Side chains at the interface of a minibinder and an anti-sigma factor antagonist

The target is an anti-sigma factor antagonist from Actinomycetes, or possibly one domain of it: MSPLRITSQDAATGPVLSIFGDLDYTTAAQLRERLTTLTLHPGQRLVLDLTGLTFCDSSGITALIAARNHAAAFHADIALAAVPAHTLRVLRMVGLDQIFPLHPDSDAATRP

The starting design is a 63-residue minibinder: DPLMNGITPEEQQMFKDLVAILFADYDDFKAKGLKPKVAERFKRIGEGAAQRLQDYEEEQAAQ

Modelled complex:
Amino acid sequence: MSPLRITSQDAATGPVLSIFGDLDYTTAAQLRERLTTLTLHPGQRLVLDLTGLTFCDSSGITALIAARNHAAAFHADIALAAVPAHTLRVLRMVGLDQIFPLHPDSDAATRP
Amino acid sequence: DPLMNGITPEEQQMFKDLVAILFADYDDFKAKGLKPKVAERFKRIGEGAAQRLQDYEEEQAAQ
């Protein structure tokens, strides 16, 4: 079971959470817990940088939905950067790309 | 359906789980009285996903 690591940095658009490791049923709570300590301001954009993501199952995608709902509660936007090909295919098959703006990297996602 | 081409059993199970989650989120938003536009978006996503899954399963049964 790979550990999940989450790092945070501030960008012009708002916070960027970089997620490393496996996001699954055993680790999704760590992302949810990190979100509870994250404050957003109206008009900001929460970026989830998935460059380091090595595995993601349905529990992991549910945690991404929770991140979107967290941002919405603060009247902020969400974006995903560098979604791995496997995860991206699943998002598109379901239609979740309609609620997750997708960018090739965090530089693209953090442009105003 | 090009989106379903080459789907693995694991991806299919994830798809089924996510369809169920989308319907659960829709009901939660509706019950809490959240913005109608947000609830409608989840509803349309879930309906489309459910239809796509049904079509895929029918294609598999026909093979």

The site is mostly helical. One side runs from target Asp57 and Ser58 through Ile65, Arg68 and Asn69 to Ala73. The other holds His86, Arg89 and a largely hydrophobic stretch including Met93, Val94, Leu96 and Ile99. The binder covers it with two helices and nearby loops.

Every structure and binding outcome here comes from computation rather than experiment. Each mutant is built on the template, meaning the best design so far, and compared with it.

Q: Binder Ile45, in helix 2, rests against target Gly95 and Gln98. Should I prioritize isoleucine 45 to arginine when choosing which binders to make?

A: No, predicted binding falls sharply. The mutant has no reliable bound structure. A long, charged side chain probably fits poorly so close to the target's backbone.

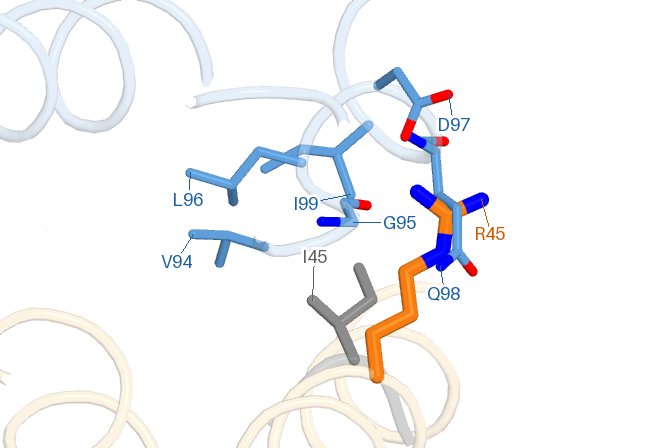
Isoleucine 45 to arginine, overlaid on the template's pose near target Gly95, Gln98 and Ile99, with the old side chain gray, the new one orange and target residues blue. Only one of the repeated predictions is pictured each time, with dashes for its possible hydrogen bonds; the description keeps to bonds found in a majority of the models.

Q: Binder Phe29 grazes target Asn69, while binder Lys35 has no stable partner. How would binding shift with phenylalanine 29 to leucine plus lysine 35 to leucine?

A: It is predicted to weaken greatly. No trustworthy placement emerges, and this pair alone cannot tell us which substitution is responsible.

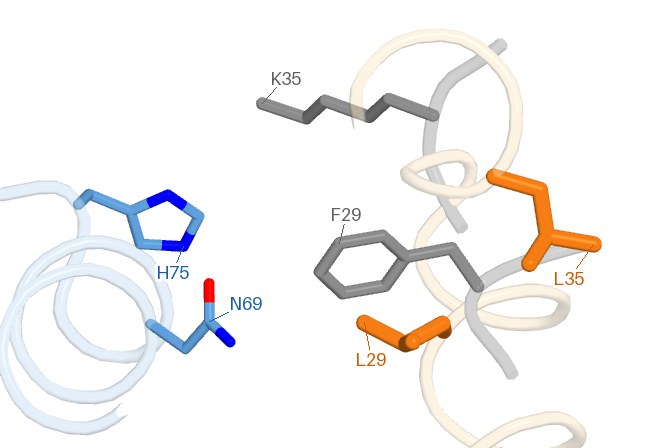
Phenylalanine 29 to leucine and lysine 35 to leucine, overlaid on the template's pose near target Asn69 and His75.

Q: Binder Arg52, in helix 2, hydrogen bonds to the backbone of target Met93. Claim: arginine 52 to methionine improves on the template. Agree or disagree?

A: Disagree; modelled binding is worse. The new contacts are uncertain, but methionine's side chain cannot donate that hydrogen bond, which may explain the loss.

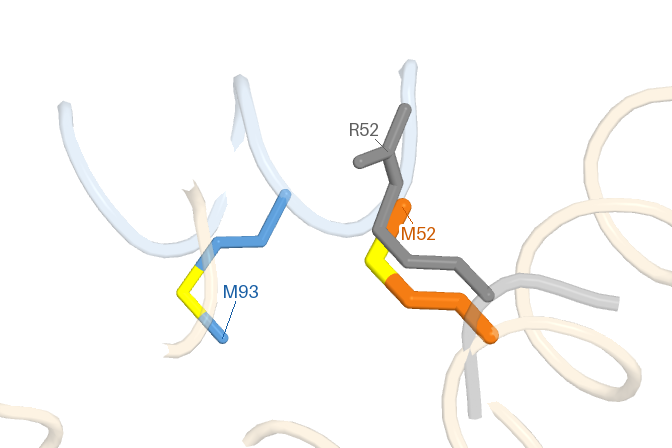
Arginine 52 to methionine, beside target Met93.

Q: Binder Leu22, in helix 1, sits against target Leu96. Should leucine 22 to serine be avoided?

A: Yes, predicted binding drops steeply, leaving no dependable pose. Serine is probably too small and polar to cover this hydrophobic spot.

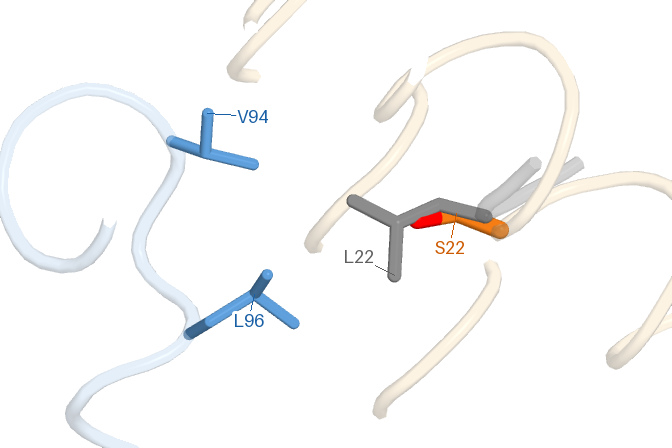
Leucine 22 to serine, overlaid on the template's pose near target Val94 and Leu96.

Q: Binder Met4, in the opening loop, touches target Met93, and Leu18 in helix 1 nestles among target Ser58, Ile61 and Val94. Should I prioritize methionine 4 to phenylalanine with leucine 18 to glutamine?

A: No, computed binding is far worse, and the binder cannot be placed with confidence. Burying a polar glutamine is a plausible cause, though neither substitution is tested alone.

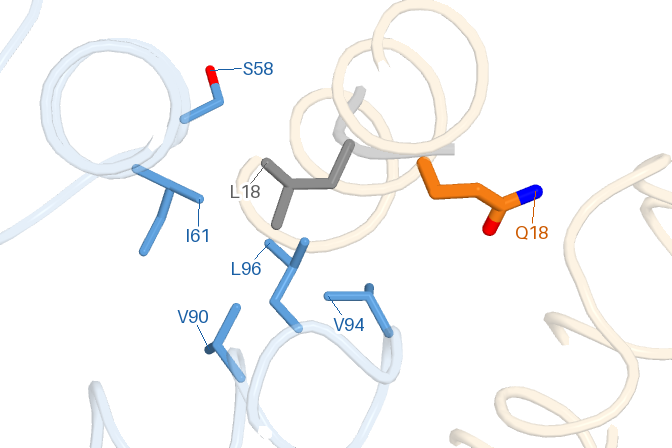
Leucine 18 to glutamine, among target Ser58, Ile61 and Val94.

Q: Binder Glu11, in helix 1, hydrogen bonds to target His86 and forms a salt bridge with target Arg89. How would binding shift with glutamate 11 to tryptophan?

A: It is expected to weaken a great deal. No clear bound arrangement appears. The bulky, neutral ring presumably cannot replace the carboxylate's polar pairings.

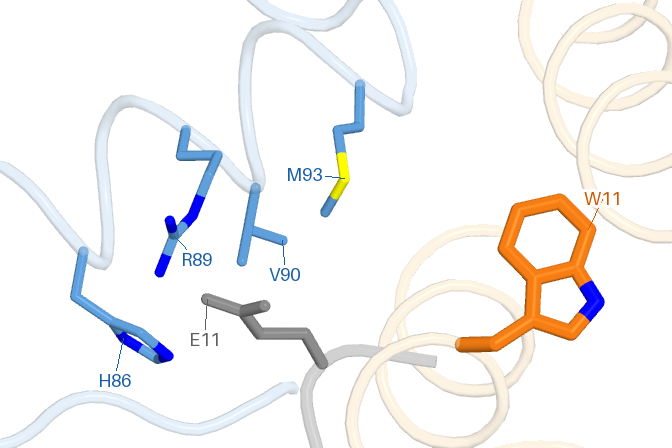
Glutamate 11 to tryptophan, overlaid on the template's pose near target His86 and Arg89.

Q: Binder Phe42, in helix 2, lies against target Arg68 and Ile99. Claim: phenylalanine 42 to tyrosine beats the template. Agree or disagree?

A: Agree, predicted binding is far better. Tyr42 keeps both neighbors, also reaches target Ile65 and Asn69, and hydrogen bonds to Arg68 and Asn69. Elsewhere, binder Asp25 gains a hydrogen bond to target Asn69, and binder Lys35 gains one to target His75. The added hydroxyl seems to satisfy a polar rim while the ring preserves the packing. This mutant becomes the template.

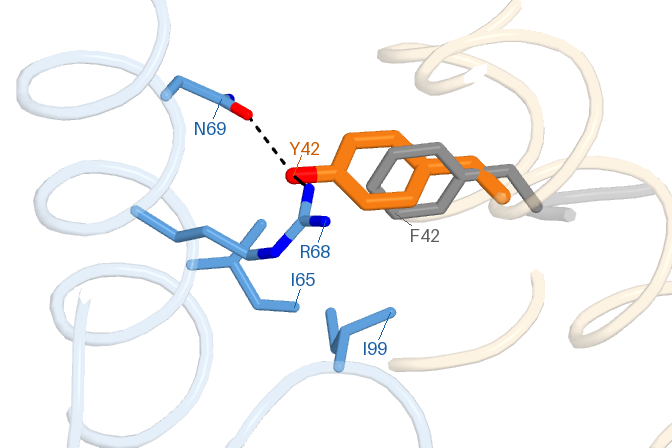
Phenylalanine 42 to tyrosine, among target Ile65, Arg68, Asn69 and Ile99.

Q: Binder Leu3, in the opening loop, only brushes target Arg89, Arg92 and Met93. Should leucine 3 to phenylalanine be avoided?

A: Yes, modelled binding drops. The ring settles against Arg92 and Met93, so the contacts do not explain the decline.

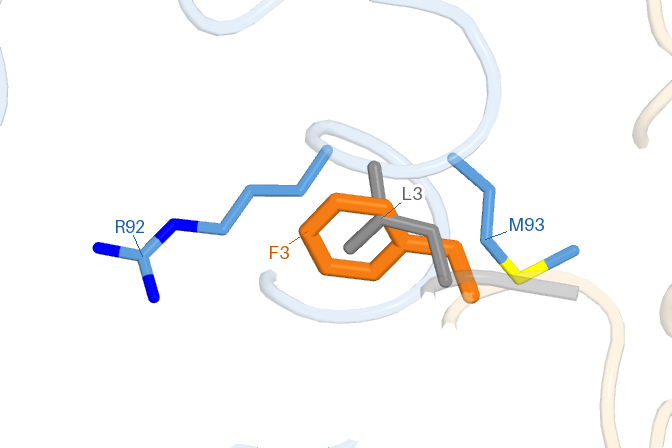
Leucine 3 to phenylalanine, beside target Arg92 and Met93.

Q: Binder Ile7, in the same loop, touches target Met93, and binder Leu22 meets target Leu96. Should I prioritize isoleucine 7 to methionine with leucine 22 to serine?

A: No, predicted binding falls heavily, with no credible pose. Ser22 does similar damage alone in the starting design, so it probably suffices here. The effect of Met7 remains unknown.

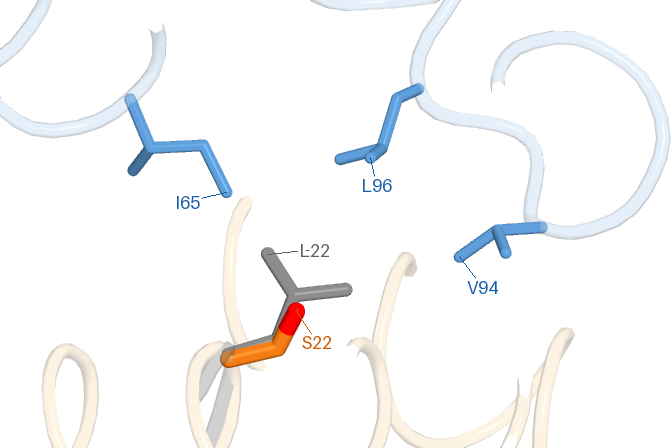
Leucine 22 to serine, overlaid on the template's pose near target Ile65, Val94 and Leu96.

Q: Binder Leu3 skims the target around Met93, and binder Lys35, in the loop between the helices, now hydrogen bonds to target His75. How would binding shift with leucine 3 to valine plus lysine 35 to leucine?

A: It is predicted to strengthen greatly. Val3 rests on Met93, Leu35 trades the hydrogen bond for contact with target Ala72, and binder Arg52 gains a hydrogen bond to the backbone of target Val94. Better nonpolar packing may be the reason, though this mutant cannot divide the credit. Both substitutions join Tyr42 in the template.

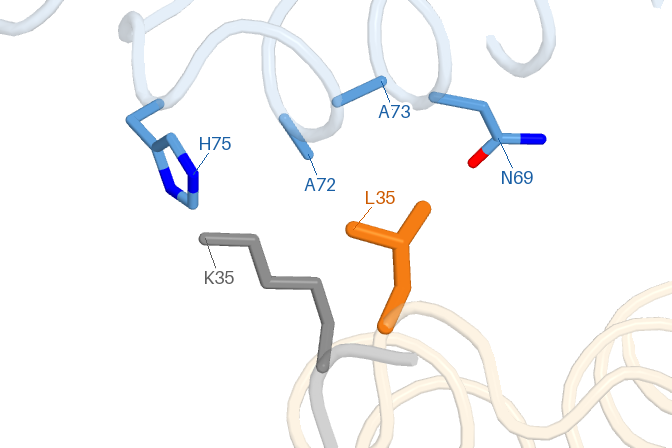
Lysine 35 to leucine, near target Ala72, Ala73 and His75.

Q: Binder Asp25, in helix 1, hydrogen bonds to target Asn69. Claim: aspartate 25 to phenylalanine improves on the template. Agree or disagree?

A: Disagree; computed binding is about equal. Phe25 lies against target Thr62 and Ile65, while binder Met14 loses its packing with target Ser58, as does binder Tyr42 with target Arg68. Gains and losses may cancel. The template keeps Asp25.

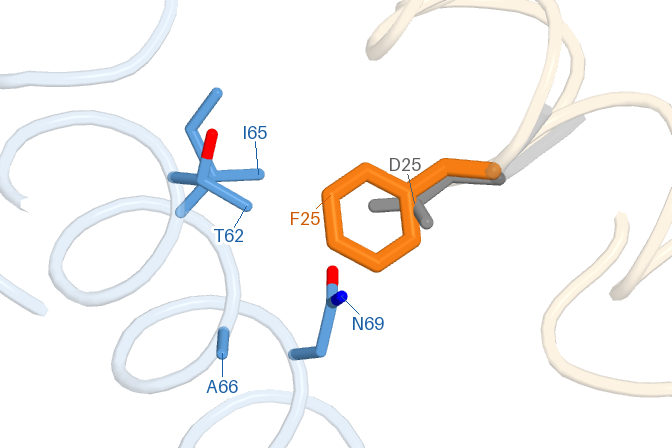
Aspartate 25 to phenylalanine, near target Thr62, Ile65 and Asn69.

Q: Binder Val3 contacts target Met93, and binder Asp25 bonds to target Asn69. Should valine 3 to leucine with aspartate 25 to phenylalanine be avoided?

A: Not necessarily; the pair is predicted to be neutral, and the template stays. Leu3 makes only glancing contact, Phe25 again meets target Thr62 and Ile65, and binder Tyr42 again loses packing with target Arg68. Since restoring Leu3 costs little here, Leu35 probably supplies most of the earlier paired gain.

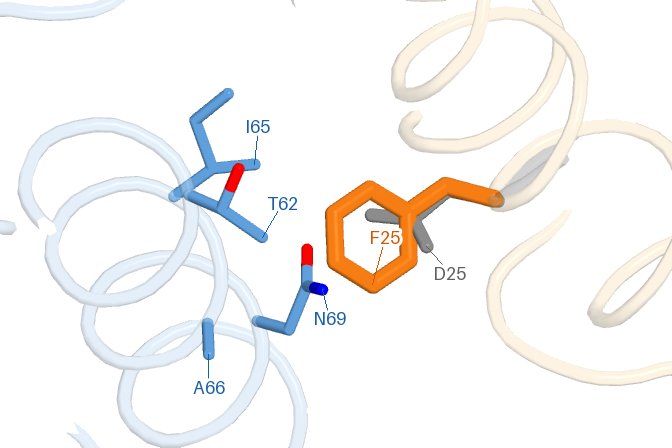
Aspartate 25 to phenylalanine, with target Thr62, Ile65, Ala66 and Asn69.

Q: Binder Asp25 still pairs with target Asn69. Should I prioritize aspartate 25 to arginine?

A: No, predicted binding falls. Arg25 hardly reaches Asn69, although a close approach of like charges, binder Arg41 and target Arg68, disappears. Unlike phenylalanine, arginine seems to give up the hydrogen bond without offering packing in return.

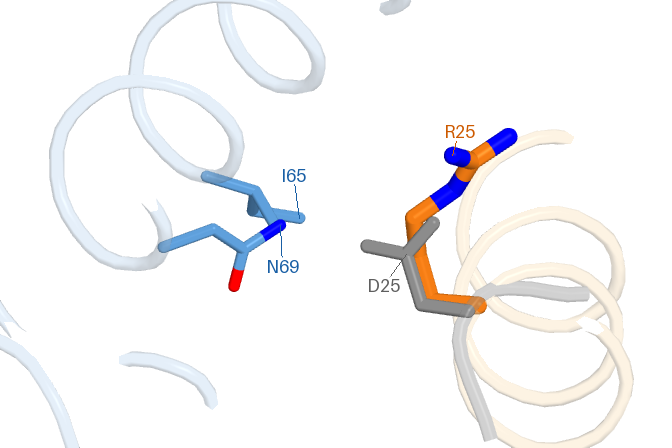
Aspartate 25 to arginine, near target Ile65 and Asn69.

Q: Binder Gly6, in the opening loop, lightly touches target Arg89, and Phe15 in helix 1 covers target Met93 and Val94. How would binding shift with glycine 6 to glutamate plus phenylalanine 15 to valine?

A: It is expected to stay about the same. Glu6 finds no lasting partner, Val15 keeps both neighbors, and binder Ile45 picks up target Val94. A smaller hydrophobic residue appears adequate at position 15, at least in this pairing. Neither substitution is carried forward.

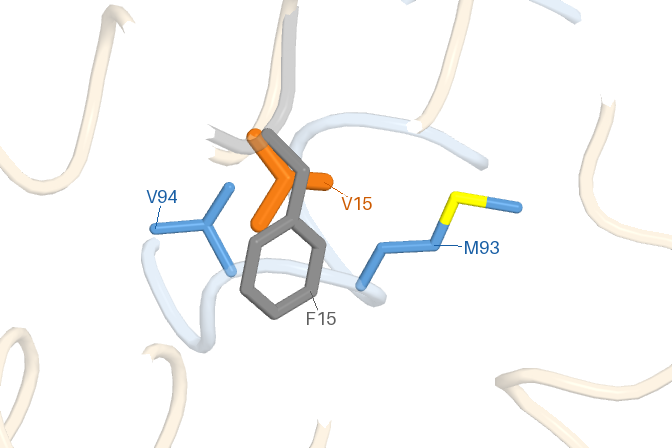
Phenylalanine 15 to valine, beside target Met93 and Val94.

Q: Binder Val19, in helix 1, makes no consistent target contact, while binder Asp25 bonds to target Asn69. Claim: valine 19 to isoleucine with aspartate 25 to phenylalanine beats the template. Agree or disagree?

A: Disagree; modelled binding is far worse, and the pose is unresolved. Phe25 alone is neutral, so suspicion falls on Ile19 or the combination. The extra bulk might disturb the binder's own packing.

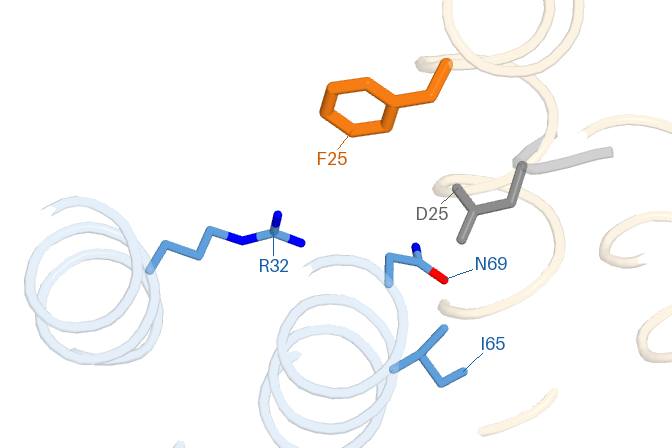
Aspartate 25 to phenylalanine, overlaid on the template's pose near target Arg32, Ile65 and Asn69.

Q: Binder Leu22 leans on target Leu96. Should leucine 22 to phenylalanine be avoided?

A: Yes, predicted binding drops sharply. The ring touches target Val94 as well as Leu96, but binder Glu11, Asp25 and Tyr42 lose their hydrogen bonds to target His86, Asn69 and Arg68, respectively. Taken with serine, this suggests a spot sized for leucine, where a larger group shifts the whole interface.

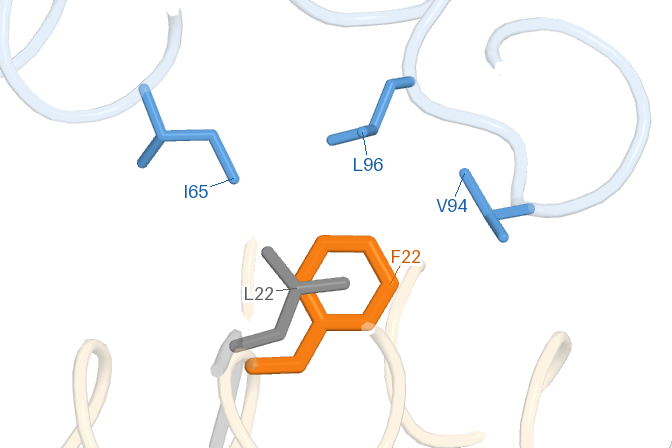
Leucine 22 to phenylalanine, among target Ile65, Val94 and Leu96.

Q: Binder Phe29, in helix 1, now rests on target Asn69. Should I prioritize phenylalanine 29 to tyrosine?

A: No, computed binding falls a long way. Tyr29 still meets Asn69, and binder Ile45 gains contact with target Ile99, so the contacts leave this loss unexplained.

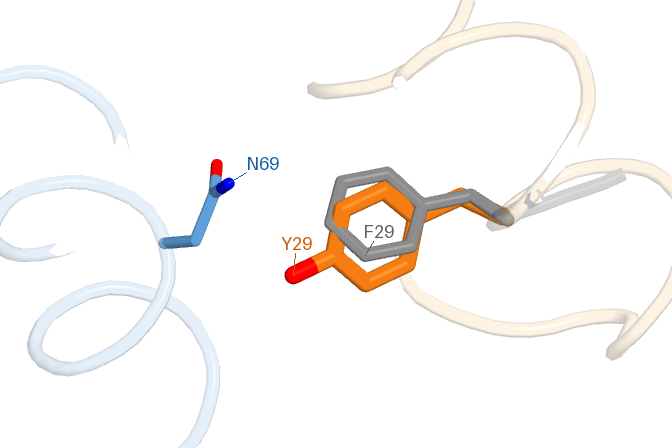
Phenylalanine 29 to tyrosine, beside target Asn69.

Q: Binder Glu11 pairs with target His86 and Arg89 and also touches target Met93. How would binding shift with glutamate 11 to threonine?

A: It is predicted to weaken severely. Thr11 retains only Met93. Binder Asn5 loses its backbone hydrogen bond to Arg89, and binder Ile7 and Ala49 lose contact with target Met93 and Val94, respectively. As with tryptophan, removing the carboxylate seems to release an anchor.

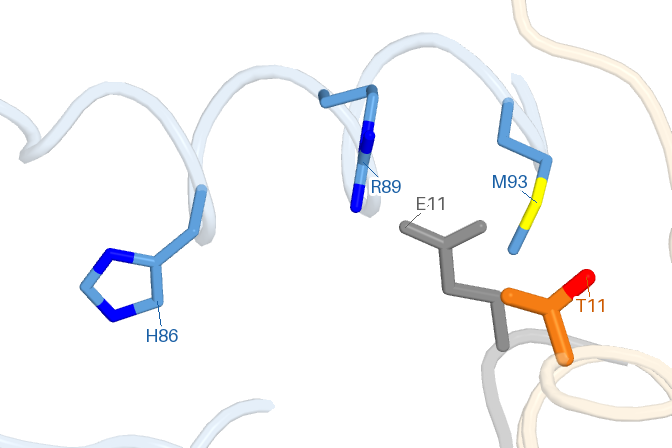
Glutamate 11 to threonine, near target His86, Arg89 and Met93.

The best design overall carries leucine 3 to valine, lysine 35 to leucine and phenylalanine 42 to tyrosine. It is predicted to bind far better than the start, with a confidently modelled interface.

Its sequence is: DPVMNGITPEEQQMFKDLVAILFADYDDFKAKGLLPKVAERYKRIGEGAAQRLQDYEEEQAAQ

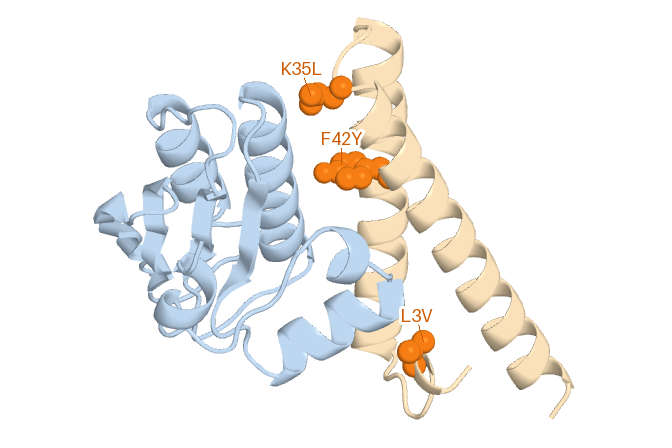
The whole final complex, with the target pale blue, the binder pale orange and side chains that differ from the start as orange spheres.

The predictions favor a binder with a closely fitted hydrophobic center and specific polar contacts around it. In the center, that means binder Leu22 on target Leu96, binder Ile45 against target Gly95 and Gln98, and probably binder Leu18 by target Ile61 and Val94. Around it, they favor glutamate at binder position 11 for target His86 and Arg89, tyrosine at 42 for target Arg68 and Asn69, and arginine at 52 for the target backbone at Met93 and Val94. They also favor keeping phenylalanine at 29 and, by inference, placing leucine at 35 beside target Ala72.

There is some predicted latitude in the binder: position 25 takes aspartate or phenylalanine, and paired substitutions suggest valine or leucine at 3 and phenylalanine or valine at 15. The predictions disfavor polar or charged groups in the center, a much smaller or larger residue at 22, loss of the carboxylate at 11, methionine at 52, arginine at 25, tyrosine at 29, phenylalanine at 3 and possibly isoleucine at 19.